# Fitting an antibody Fv to a helical surface of dTMP kinase

A protein surface that mixes oily and polar side chains sets a binder two tasks: covering the hydrocarbon closely, and leaving polar groups with either a partner or access to water. The site considered here, on a dTMP kinase from Euthyneura, is such a surface, built mainly from helices with a few neighbouring loops. All structures and changes in binding below are computational predictions, unconfirmed by measurement.

Target sequence: MSQELDDRVVHLLFSANRWEAIESMKKTLKAGTTLIVDRYAFSGIAYSAAKGLDLEWCRSPDIGLIKPDKVIYLSVNEQIMSERANYGNERYEKIDFQKRVHNIFLQLQEPYWQLKNPKMDIYVDNMKFIPQPISFPFTRDVFSKY

Starting Fv: VH: QVQLVQSGAEVKKPGSSVKVSCKASGGFSNAMILSWVRQAPGQGLEWMGWILIFPKVTNYAQKFQGRVIITADESSNTAYMELNSLKSEDTAVYYCAKIRLLNIDPDYYSLTFILYIWGQGTMVTVSS VL: DIVLTQTPLSLPVSLGDQASISCRSSQSLLGSGGNSYLHWYLQKPGQSPKLLIYKASNRESGVPDRFSGSGSGTDFTLKISRVEAEDLGVYFCSQSLSVSTVTFGAGTKLELK

Predicted starting complex, target first:
Amino acid sequence: MSQELDDRVVHLLFSANRWEAIESMKKTLKAGTTLIVDRYAFSGIAYSAAKGLDLEWCRSPDIGLIKPDKVIYLSVNEQIMSERANYGNERYEKIDFQKRVHNIFLQLQEPYWQLKNPKMDIYVDNMKFIPQPISFPFTRDVFSKY
Amino acid sequence: QVQLVQSGAEVKKPGSSVKVSCKASGGFSNAMILSWVRQAPGQGLEWMGWILIFPKVTNYAQKFQGRVIITADESSNTAYMELNSLKSEDTAVYYCAKIRLLNIDPDYYSLTFILYIWGQGTMVTVSS
Amino acid sequence: DIVLTQTPLSLPVSLGDQASISCRSSQSLLGSGGNSYLHWYLQKPGQSPKLLIYKASNRESGVPDRFSGSGSGTDFTLKISRVEAEDLGVYFCSQSLSVSTVTFGAGTKLELK
């Protein structure tokens, strides 16, 4: 029988994964390559805080990571969430959870974020991002400079 | 690229303990996660647990809970696996391996990782 | 507990043959993002295991393209299009759907006829 990990331990593992990638990311950026990263620090913070963890505690392990130049927040409206939810009690729990995640993303936003509906064409630095279906909210972080 | 170098073979008596070391050439990163896996002669692989080096959070397989202690010494860039109350069935090659987290699903319930850099293994023989 | 069943347990081949190894999971390994958390390792004689394929179908860096993985959910296959001498050894599937447990299949020994 497996044991579930404490949510704080899970959060720390996700932060550790981001830190393991940082030197490779820096090298790529110094070479002039733009990085587009789905589900970076903001997504980790939002999902952990939505589980009930303290927001400032959730931020702290990621302090010092390189910051994106632009963030595209891809939201999912309530009707789409309802259509994609599982049957029964699991359906309502998932919808409530994703609403909490959405509200936390709104608290985290900064002036350099772009809040987008994923059914719309998205342009960043003259690059077109073709809309794709999503079933959950997340950030797409754009790194152009280091 | 990091290499994992383990301590040498050991012969132990039942009831005793063994402490196998695993040194990371090039040092520990803040985010390093190390796992221990054993392989009895002619048998498959059996996961024992892992340690997140900083802040030294451990997770042990249920089978070994209470008998295994995984630790790390950042000053020597060395992790350790100690297995207590040894039995003959603990005879195995013990490996340390570096974990890489691969993809993180958005619900934080589906987390996968691989053991992608392995040490050379340490044979531990438990015999009377 | 998630049980991984590999077939066959022994696979005799001639060099240049195609080889196919199966791994079946007692539970779905499909995550919420659509990935299947099944991995393949090769342990050559006298060596430590090495990662070949992660998340069912992704080749690790440096792994030749003659190796391919496929499958989703519960049924997975590793194929070697043209077996070479360096491919001999024991192949293990592994799952890591939860970081609190990691399990391995019993192994498939790829050996010369």

Numbering runs sequentially along each chain rather than by an antibody convention. Binder residues are labelled heavy or light, and all others belong to the target. Each step modifies the parent sequence, meaning the best design so far.

In the starting model, heavy CDR-H3 lies across Leu13, Phe14 and Asn17 and reaches Tyr47 and Phe136. Heavy CDR-H2 meets Leu5, Val9 and Leu13, while light CDR-L3 sits by Gln3 and Leu5.

## Step 1: Heavy L52A/I104Y

The predicted interaction between the target and the heavy L52A/I104Y variant suffers. In the parent, heavy Leu52 in CDR-H2 grazes Leu12, Leu13 and Ala16, and heavy Ile104 in CDR-H3 rests against Phe14 and Asn17. The variant cannot be placed reliably. Alanine may remove useful cover, or the tyrosine ring may crowd the helix. The starting sequence stays.

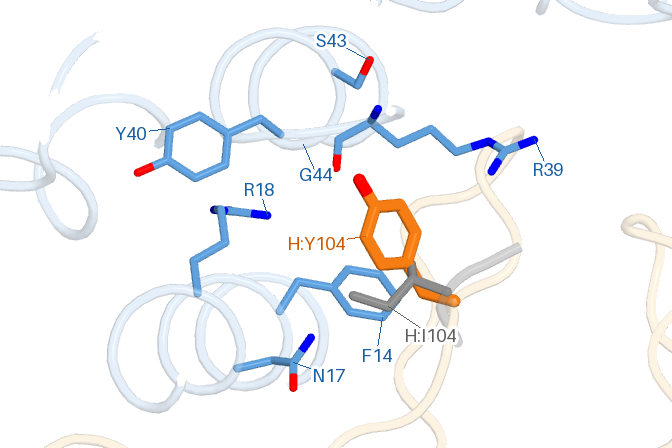
Heavy I104Y, overlaid on the parent's pose near Phe14, Asn17 and Arg39, with the old side chain gray, the new one orange and target residues blue. Throughout, dashed lines are the polar contacts of just the one model drawn; the text counts only contacts that most of the models share.

## Step 2: Heavy K98R/I99V

If heavy K98R/I99V is introduced, the predicted verdict for binding is essentially no change. Arginine keeps the positive charge at the base of CDR-H3, and with it the salt bridge that heavy Lys98 makes to Glu20. Neither isoleucine nor valine at heavy position 99 steadily touches the target. The parent sequence is retained.

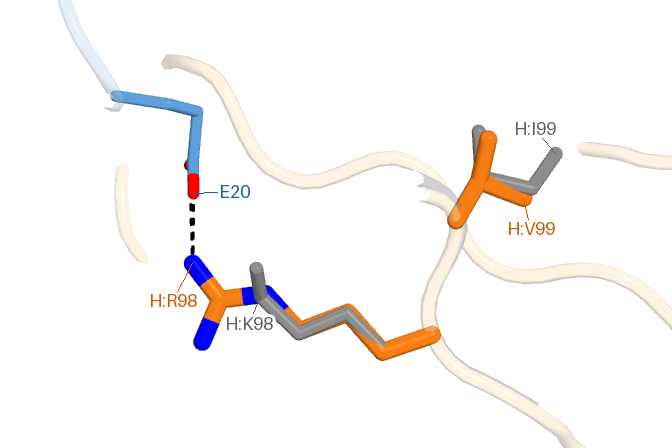
Heavy K98R/I99V, shown with Glu20.

## Step 3: Heavy Y108F/light S100W

With heavy Y108F/light S100W present, the binder's hold is expected to loosen. Heavy Tyr108 in CDR-H3 lies against Phe14, Gly44 and Tyr47 and hydrogen-bonds to the Gly44 backbone. Light Ser100 in CDR-L3 touches Leu5 and bonds to the Gln3 backbone. Both substitutions remove a hydroxyl, and tryptophan adds considerable bulk. Either could explain why no dependable pose emerges, and the pair is dropped.

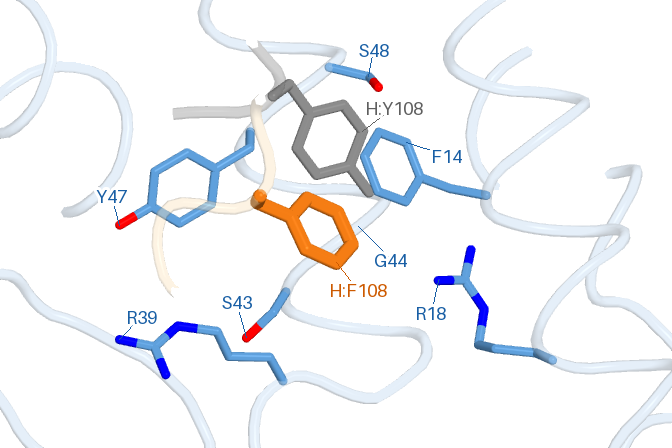
Heavy Y108F among Phe14, Gly44 and Tyr47.

## Step 4: Heavy F54M/L111I

Heavy F54M/L111I leaves the Fv a stronger binder in the prediction. Heavy Leu111 in CDR-H3 touches Phe14, whereas isoleucine, branching closer to the backbone, covers Val10 as well. Heavy position 54 in CDR-H2 has no lasting contact before or after.

In CDR-H1, heavy Met32 and Ile33 take over Ala16 from heavy Ala31, and the methionine also meets Glu20. Heavy Tyr108 stops packing against Gly44, and light Ser100 loses its bond to Gln3. Broader nonpolar cover plausibly explains the gain, though neither substitution is tested alone. This variant becomes the parent sequence.

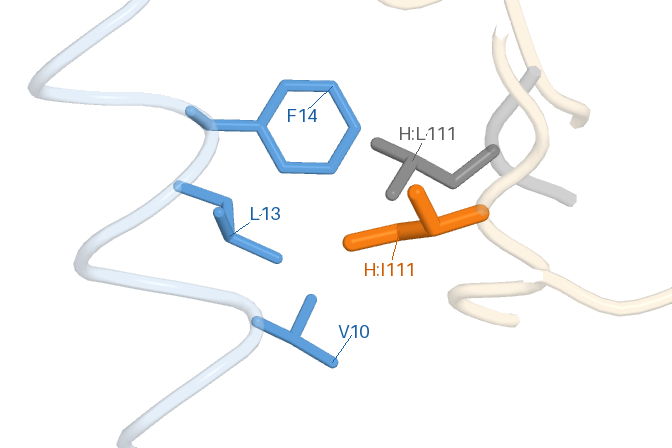
Heavy L111I beside Val10, Leu13 and Phe14.

## Step 5: Heavy S110F/light S100R

The heavy S110F/light S100R variant's predicted binding falls far below the parent's. Heavy Ser110 in CDR-H3 makes no regular contact, and light Ser100 now only brushes Gln3 and Leu5. Both replacements are much larger, and the complex no longer models convincingly. Residues with little contact may still have little room. Neither change is kept.

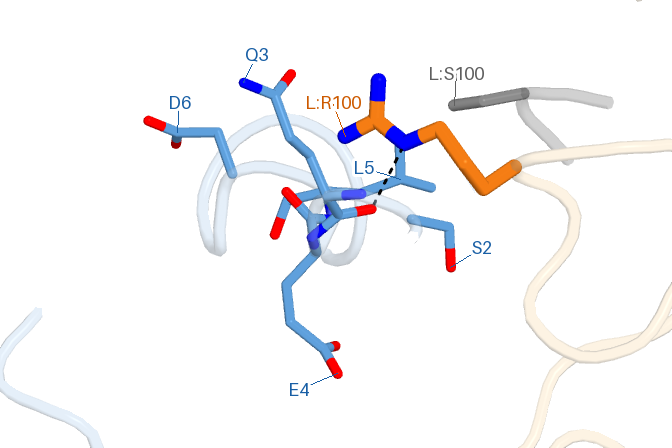
Light S100R next to Gln3, Glu4 and Leu5.

## Step 6: Heavy N30S/D105E

The modelled interaction with the target suffers under heavy N30S/D105E. Serine in CDR-H1 gives up heavy Asn30's faint contact with Glu20. In CDR-H3, the longer glutamate just reaches Arg39, which aspartate does not, but no salt bridge appears. Heavy Ala31 gains Ala16 and Trp19, while heavy Met32 loses its packing on Ala16 and Glu20, and heavy Ile33 leaves Ala16. These exchanges do not clearly explain the decline. The parent sequence stands.

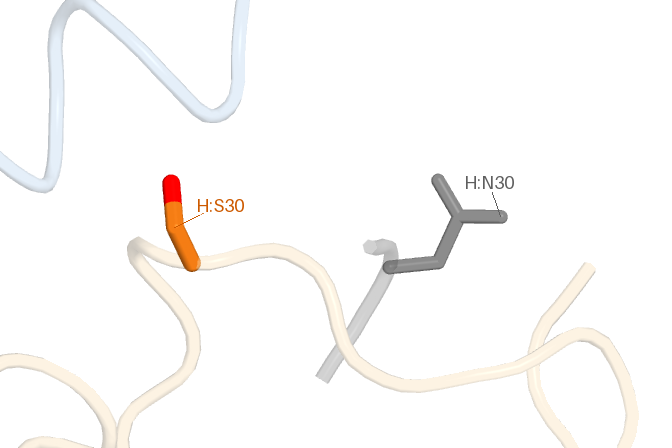
Heavy N30S, with the old binder overlaid on the new pose and no target residue near enough to draw.

## Step 7: Heavy M32L/light V99L

If heavy M32L/light V99L is introduced, binding is predicted to stay about level. Like methionine, heavy Leu32 lies against Ala16 and Glu20 and hydrogen-bonds to Glu20 through its backbone, although it misses Trp19. Light Leu99 covers Leu5 as valine does. Minor contacts come and go elsewhere, but these swaps preserve the nonpolar character of both positions. The parent is unchanged.

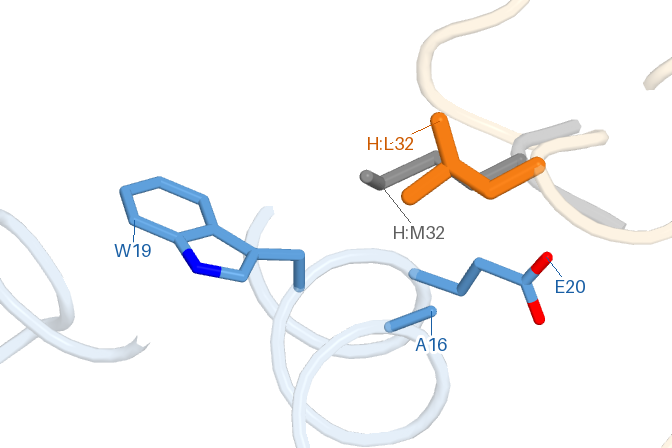
Heavy M32L against Ala16, Trp19 and Glu20.

## Step 8: Heavy M32L/I104S

Provided heavy M32L/I104S is present, the binder's grip is expected to hold roughly steady. Heavy Leu32 behaves as before. Serine gives up heavy Ile104's contact with Phe14, heavy Pro106 leaves Tyr47, and the salt bridge from heavy Lys98 to Glu20 disappears. None of these contacts seems essential here. Heavy position 104 evidently accepts a smaller residue, which leaves crowding by tyrosine a possible explanation for step 1. The parent sequence remains.

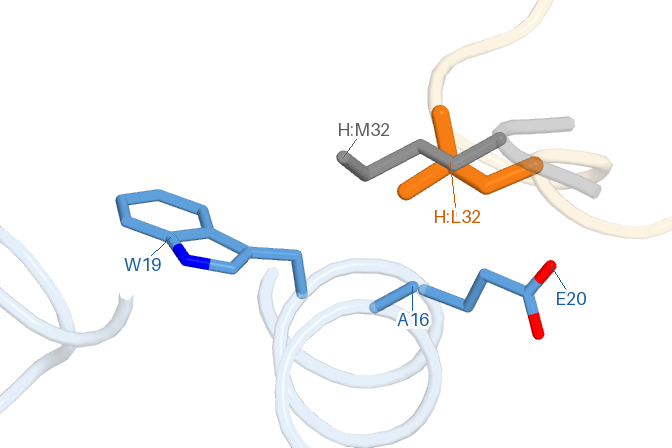
Heavy M32L in this variant, with Ala16, Trp19 and Glu20.

## Step 9: Heavy L101G/P106T

Heavy L101G/P106T leaves the Fv a much weaker predicted binder. Within CDR-H3, heavy Leu101 covers Leu13, Phe14 and Asn17, and heavy Pro106 sits against the rings of Tyr47 and Phe136. Glycine removes a side chain outright, threonine brings a hydroxyl, and both loosen the backbone. No reliable pose results, perhaps because packing and loop shape are lost together. The pair is discarded.

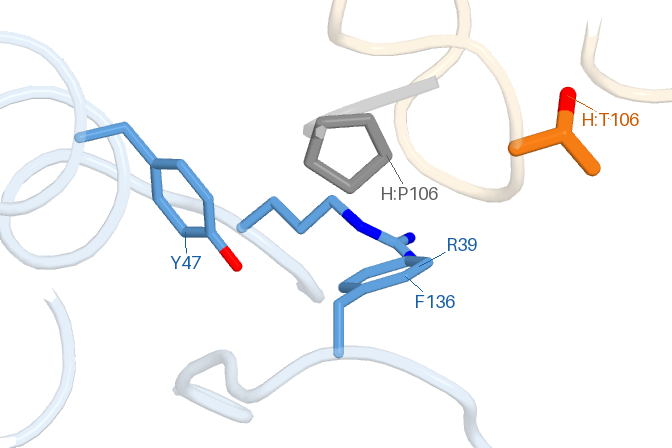
Heavy P106T, overlaid on the parent's pose near Arg39, Tyr47 and Phe136.

## Step 10: Heavy N30K/L101S

The heavy N30K/L101S variant is predicted to underperform the parent sequence by a wide margin. Heavy Asn30 only skims Glu20, and although lysine could in principle pair with that acid, the model settles on no trustworthy complex. Serine is probably too short and polar to replace heavy Leu101 over Leu13 and Phe14, though the lysine may share the blame. The parent stays.

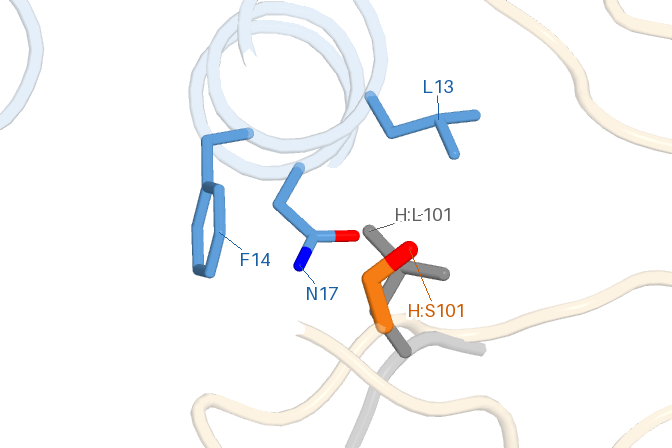
Heavy L101S facing Leu13, Phe14 and Asn17.

## Step 11: Heavy P106L/light S100H

The computed interaction between the target and the heavy P106L/light S100H variant suffers badly, and its pose is unresolved. Leucine is nonpolar but, like threonine, lacks the ring that restrains the backbone beside Tyr47 and Phe136. Histidine, like tryptophan and arginine, enlarges light Ser100 at the edge of Gln3 and Leu5. Either pattern could account for the loss, and neither substitution is carried forward.

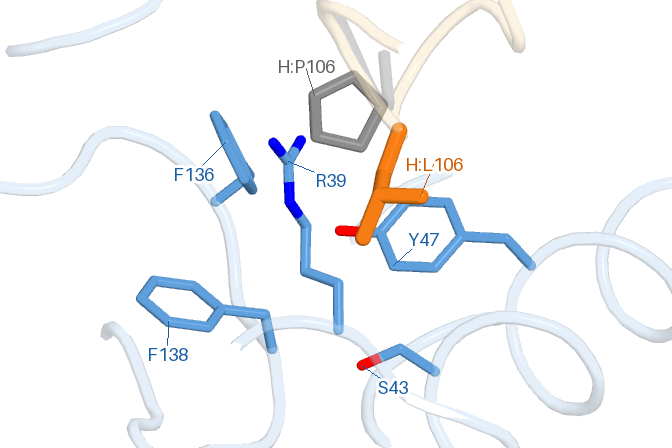
Heavy P106L near Arg39, Tyr47 and Phe136.

## Step 12: Heavy N103P/light G33D

If heavy N103P/light G33D is introduced, the predicted verdict is a large improvement. Heavy Asn103 in CDR-H3 has no persistent contact, whereas proline settles against Phe14 and Asn17. Light position 33 in CDR-L1 makes no steady contact as either glycine or aspartate.

The pose also shifts. Heavy Leu101 gains Ala16, and heavy Ala31 meets Ala16 and Trp19, while heavy Met32 gives up Ala16 and Glu20, including its hydrogen bond. Proline may both supply nonpolar surface and stiffen the loop in a suitable shape, but an indirect contribution from the aspartate cannot be excluded. Both substitutions enter the parent sequence.

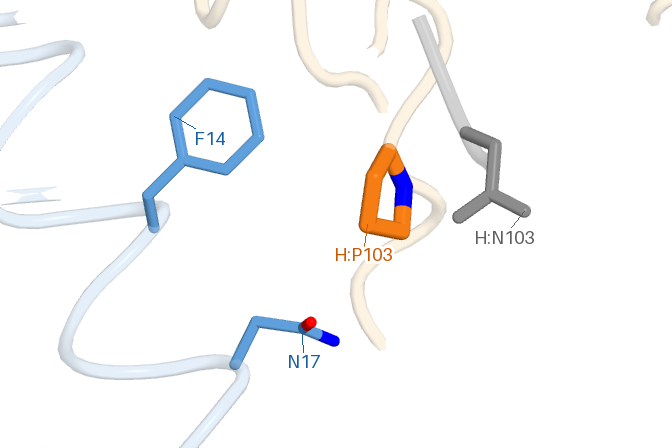
Heavy N103P beside Phe14 and Asn17.

## Step 13: Heavy L101V/Y109M

With heavy L101V/Y109M present, the binder's hold is expected to loosen greatly. In the new parent, heavy Leu101 spans Leu13, Ala16, Asn17 and Glu20, and its backbone hydrogen-bonds to Glu20. Heavy Tyr109, further along CDR-H3, lies against Lys51. Valine is nonpolar but shorter than leucine, and methionine lacks tyrosine's flat face. Either mismatch might leave the variant without a credible pose. The parent is kept.

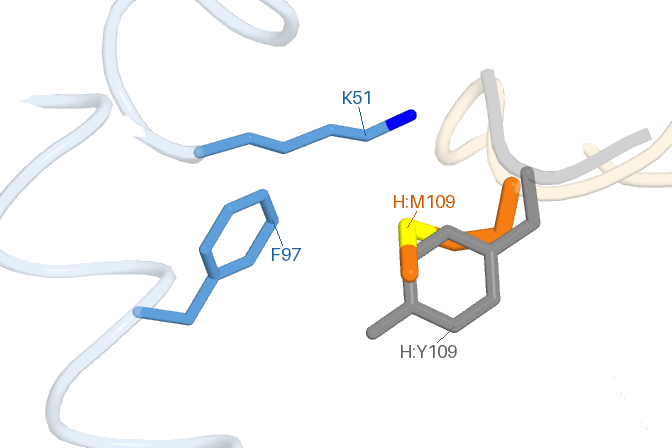
Heavy Y109M with Lys51 and Phe97.

## Step 14: Heavy L101D/light S98D

Heavy L101D/light S98D makes the Fv a far weaker binder by prediction, with no well-defined complex. Aspartate in place of heavy Leu101 would put a negative charge against Leu13 and Ala16 and close to Glu20, risking both desolvation and repulsion. Light Ser98 in CDR-L3 has no stable contact, so any effect there is harder to explain. Both are rejected.

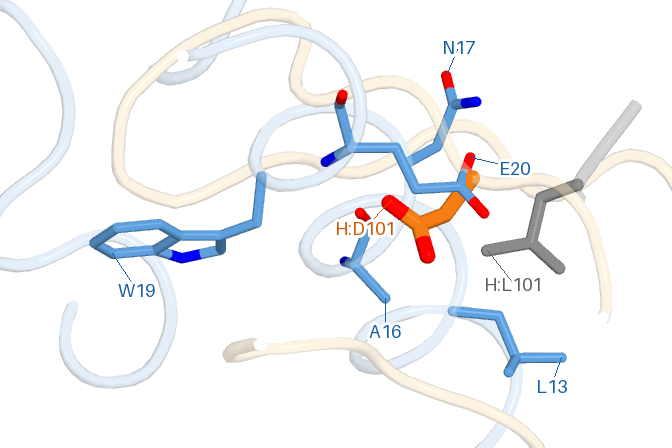
Heavy L101D, overlaid on the parent's pose among Leu13, Ala16, Asn17 and Glu20.

## Step 15: Heavy L101Q/Y108W

The heavy L101Q/Y108W variant's modelled binding falls well short of the parent's, and its placement is uncertain. Glutamine has ample length but brings a polar amide to leucine's seat on the helix. Heavy Tyr108 by now only grazes Lys51, and tryptophan may be too large for its surroundings. The parent sequence is retained.

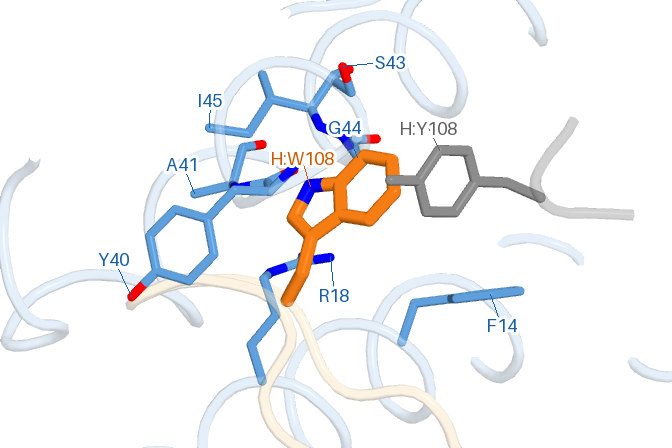
Heavy Y108W, overlaid on the parent's pose near Phe14, Arg18, Tyr40 and Gly44.

## The resulting design

The best design is that of step 12, carrying heavy F54M/N103P/L111I and light G33D. It is predicted to bind far better than the start, with moderate confidence in the modelled interface.

Final Fv: VH: QVQLVQSGAEVKKPGSSVKVSCKASGGFSNAMILSWVRQAPGQGLEWMGWILIMPKVTNYAQKFQGRVIITADESSNTAYMELNSLKSEDTAVYYCAKIRLLPIDPDYYSITFILYIWGQGTMVTVSS VL: DIVLTQTPLSLPVSLGDQASISCRSSQSLLGSDGNSYLHWYLQKPGQSPKLLIYKASNRESGVPDRFSGSGSGTDFTLKISRVEAEDLGVYFCSQSLSVSTVTFGAGTKLELK

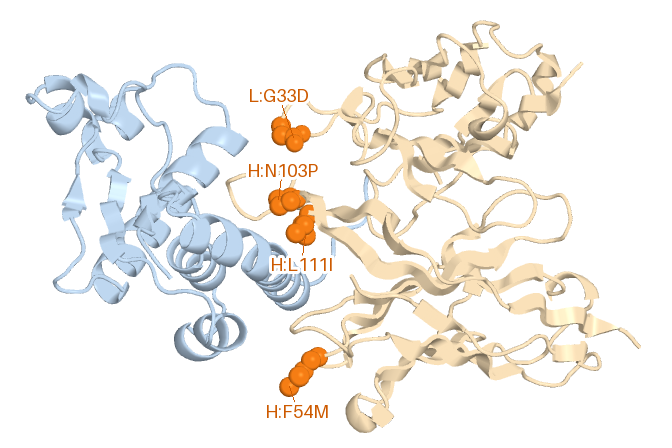
The final complex, with the target pale blue, the binder pale orange and side chains that differ from the start as orange spheres.

## What this target wants from a binder

The predictions favor close nonpolar cover of the helix from Val9 to Glu20, chiefly by CDR-H3. Heavy Leu101 is central and seems to need both leucine's reach and its hydrocarbon character. Every variant with a shorter or more polar residue there fares far worse, although each carries a second substitution. Beside it, the predictions favor compact side chains over Phe14, namely heavy Pro103 and Ile111, with heavy Pro106 against Arg39 and Phe136.

Around this core, heavy Trp50, Leu52, Pro55 and Val57 provide nonpolar cover for Val9, Leu12 and Leu13. Heavy Asn30 and Ala31 meet Trp19, heavy Tyr109 lies on Lys51, and light position 99 accepts valine or leucine against Leu5. A salt bridge to Glu20 appears optional.

On the evidence of these paired substitutions, the predictions favor leaving heavy Leu101, Pro106 and Tyr108 in place, avoiding bulk at light position 100 and heavy positions 104 and 110, and above all keeping acidic side chains out of leucine's seat beside Glu20.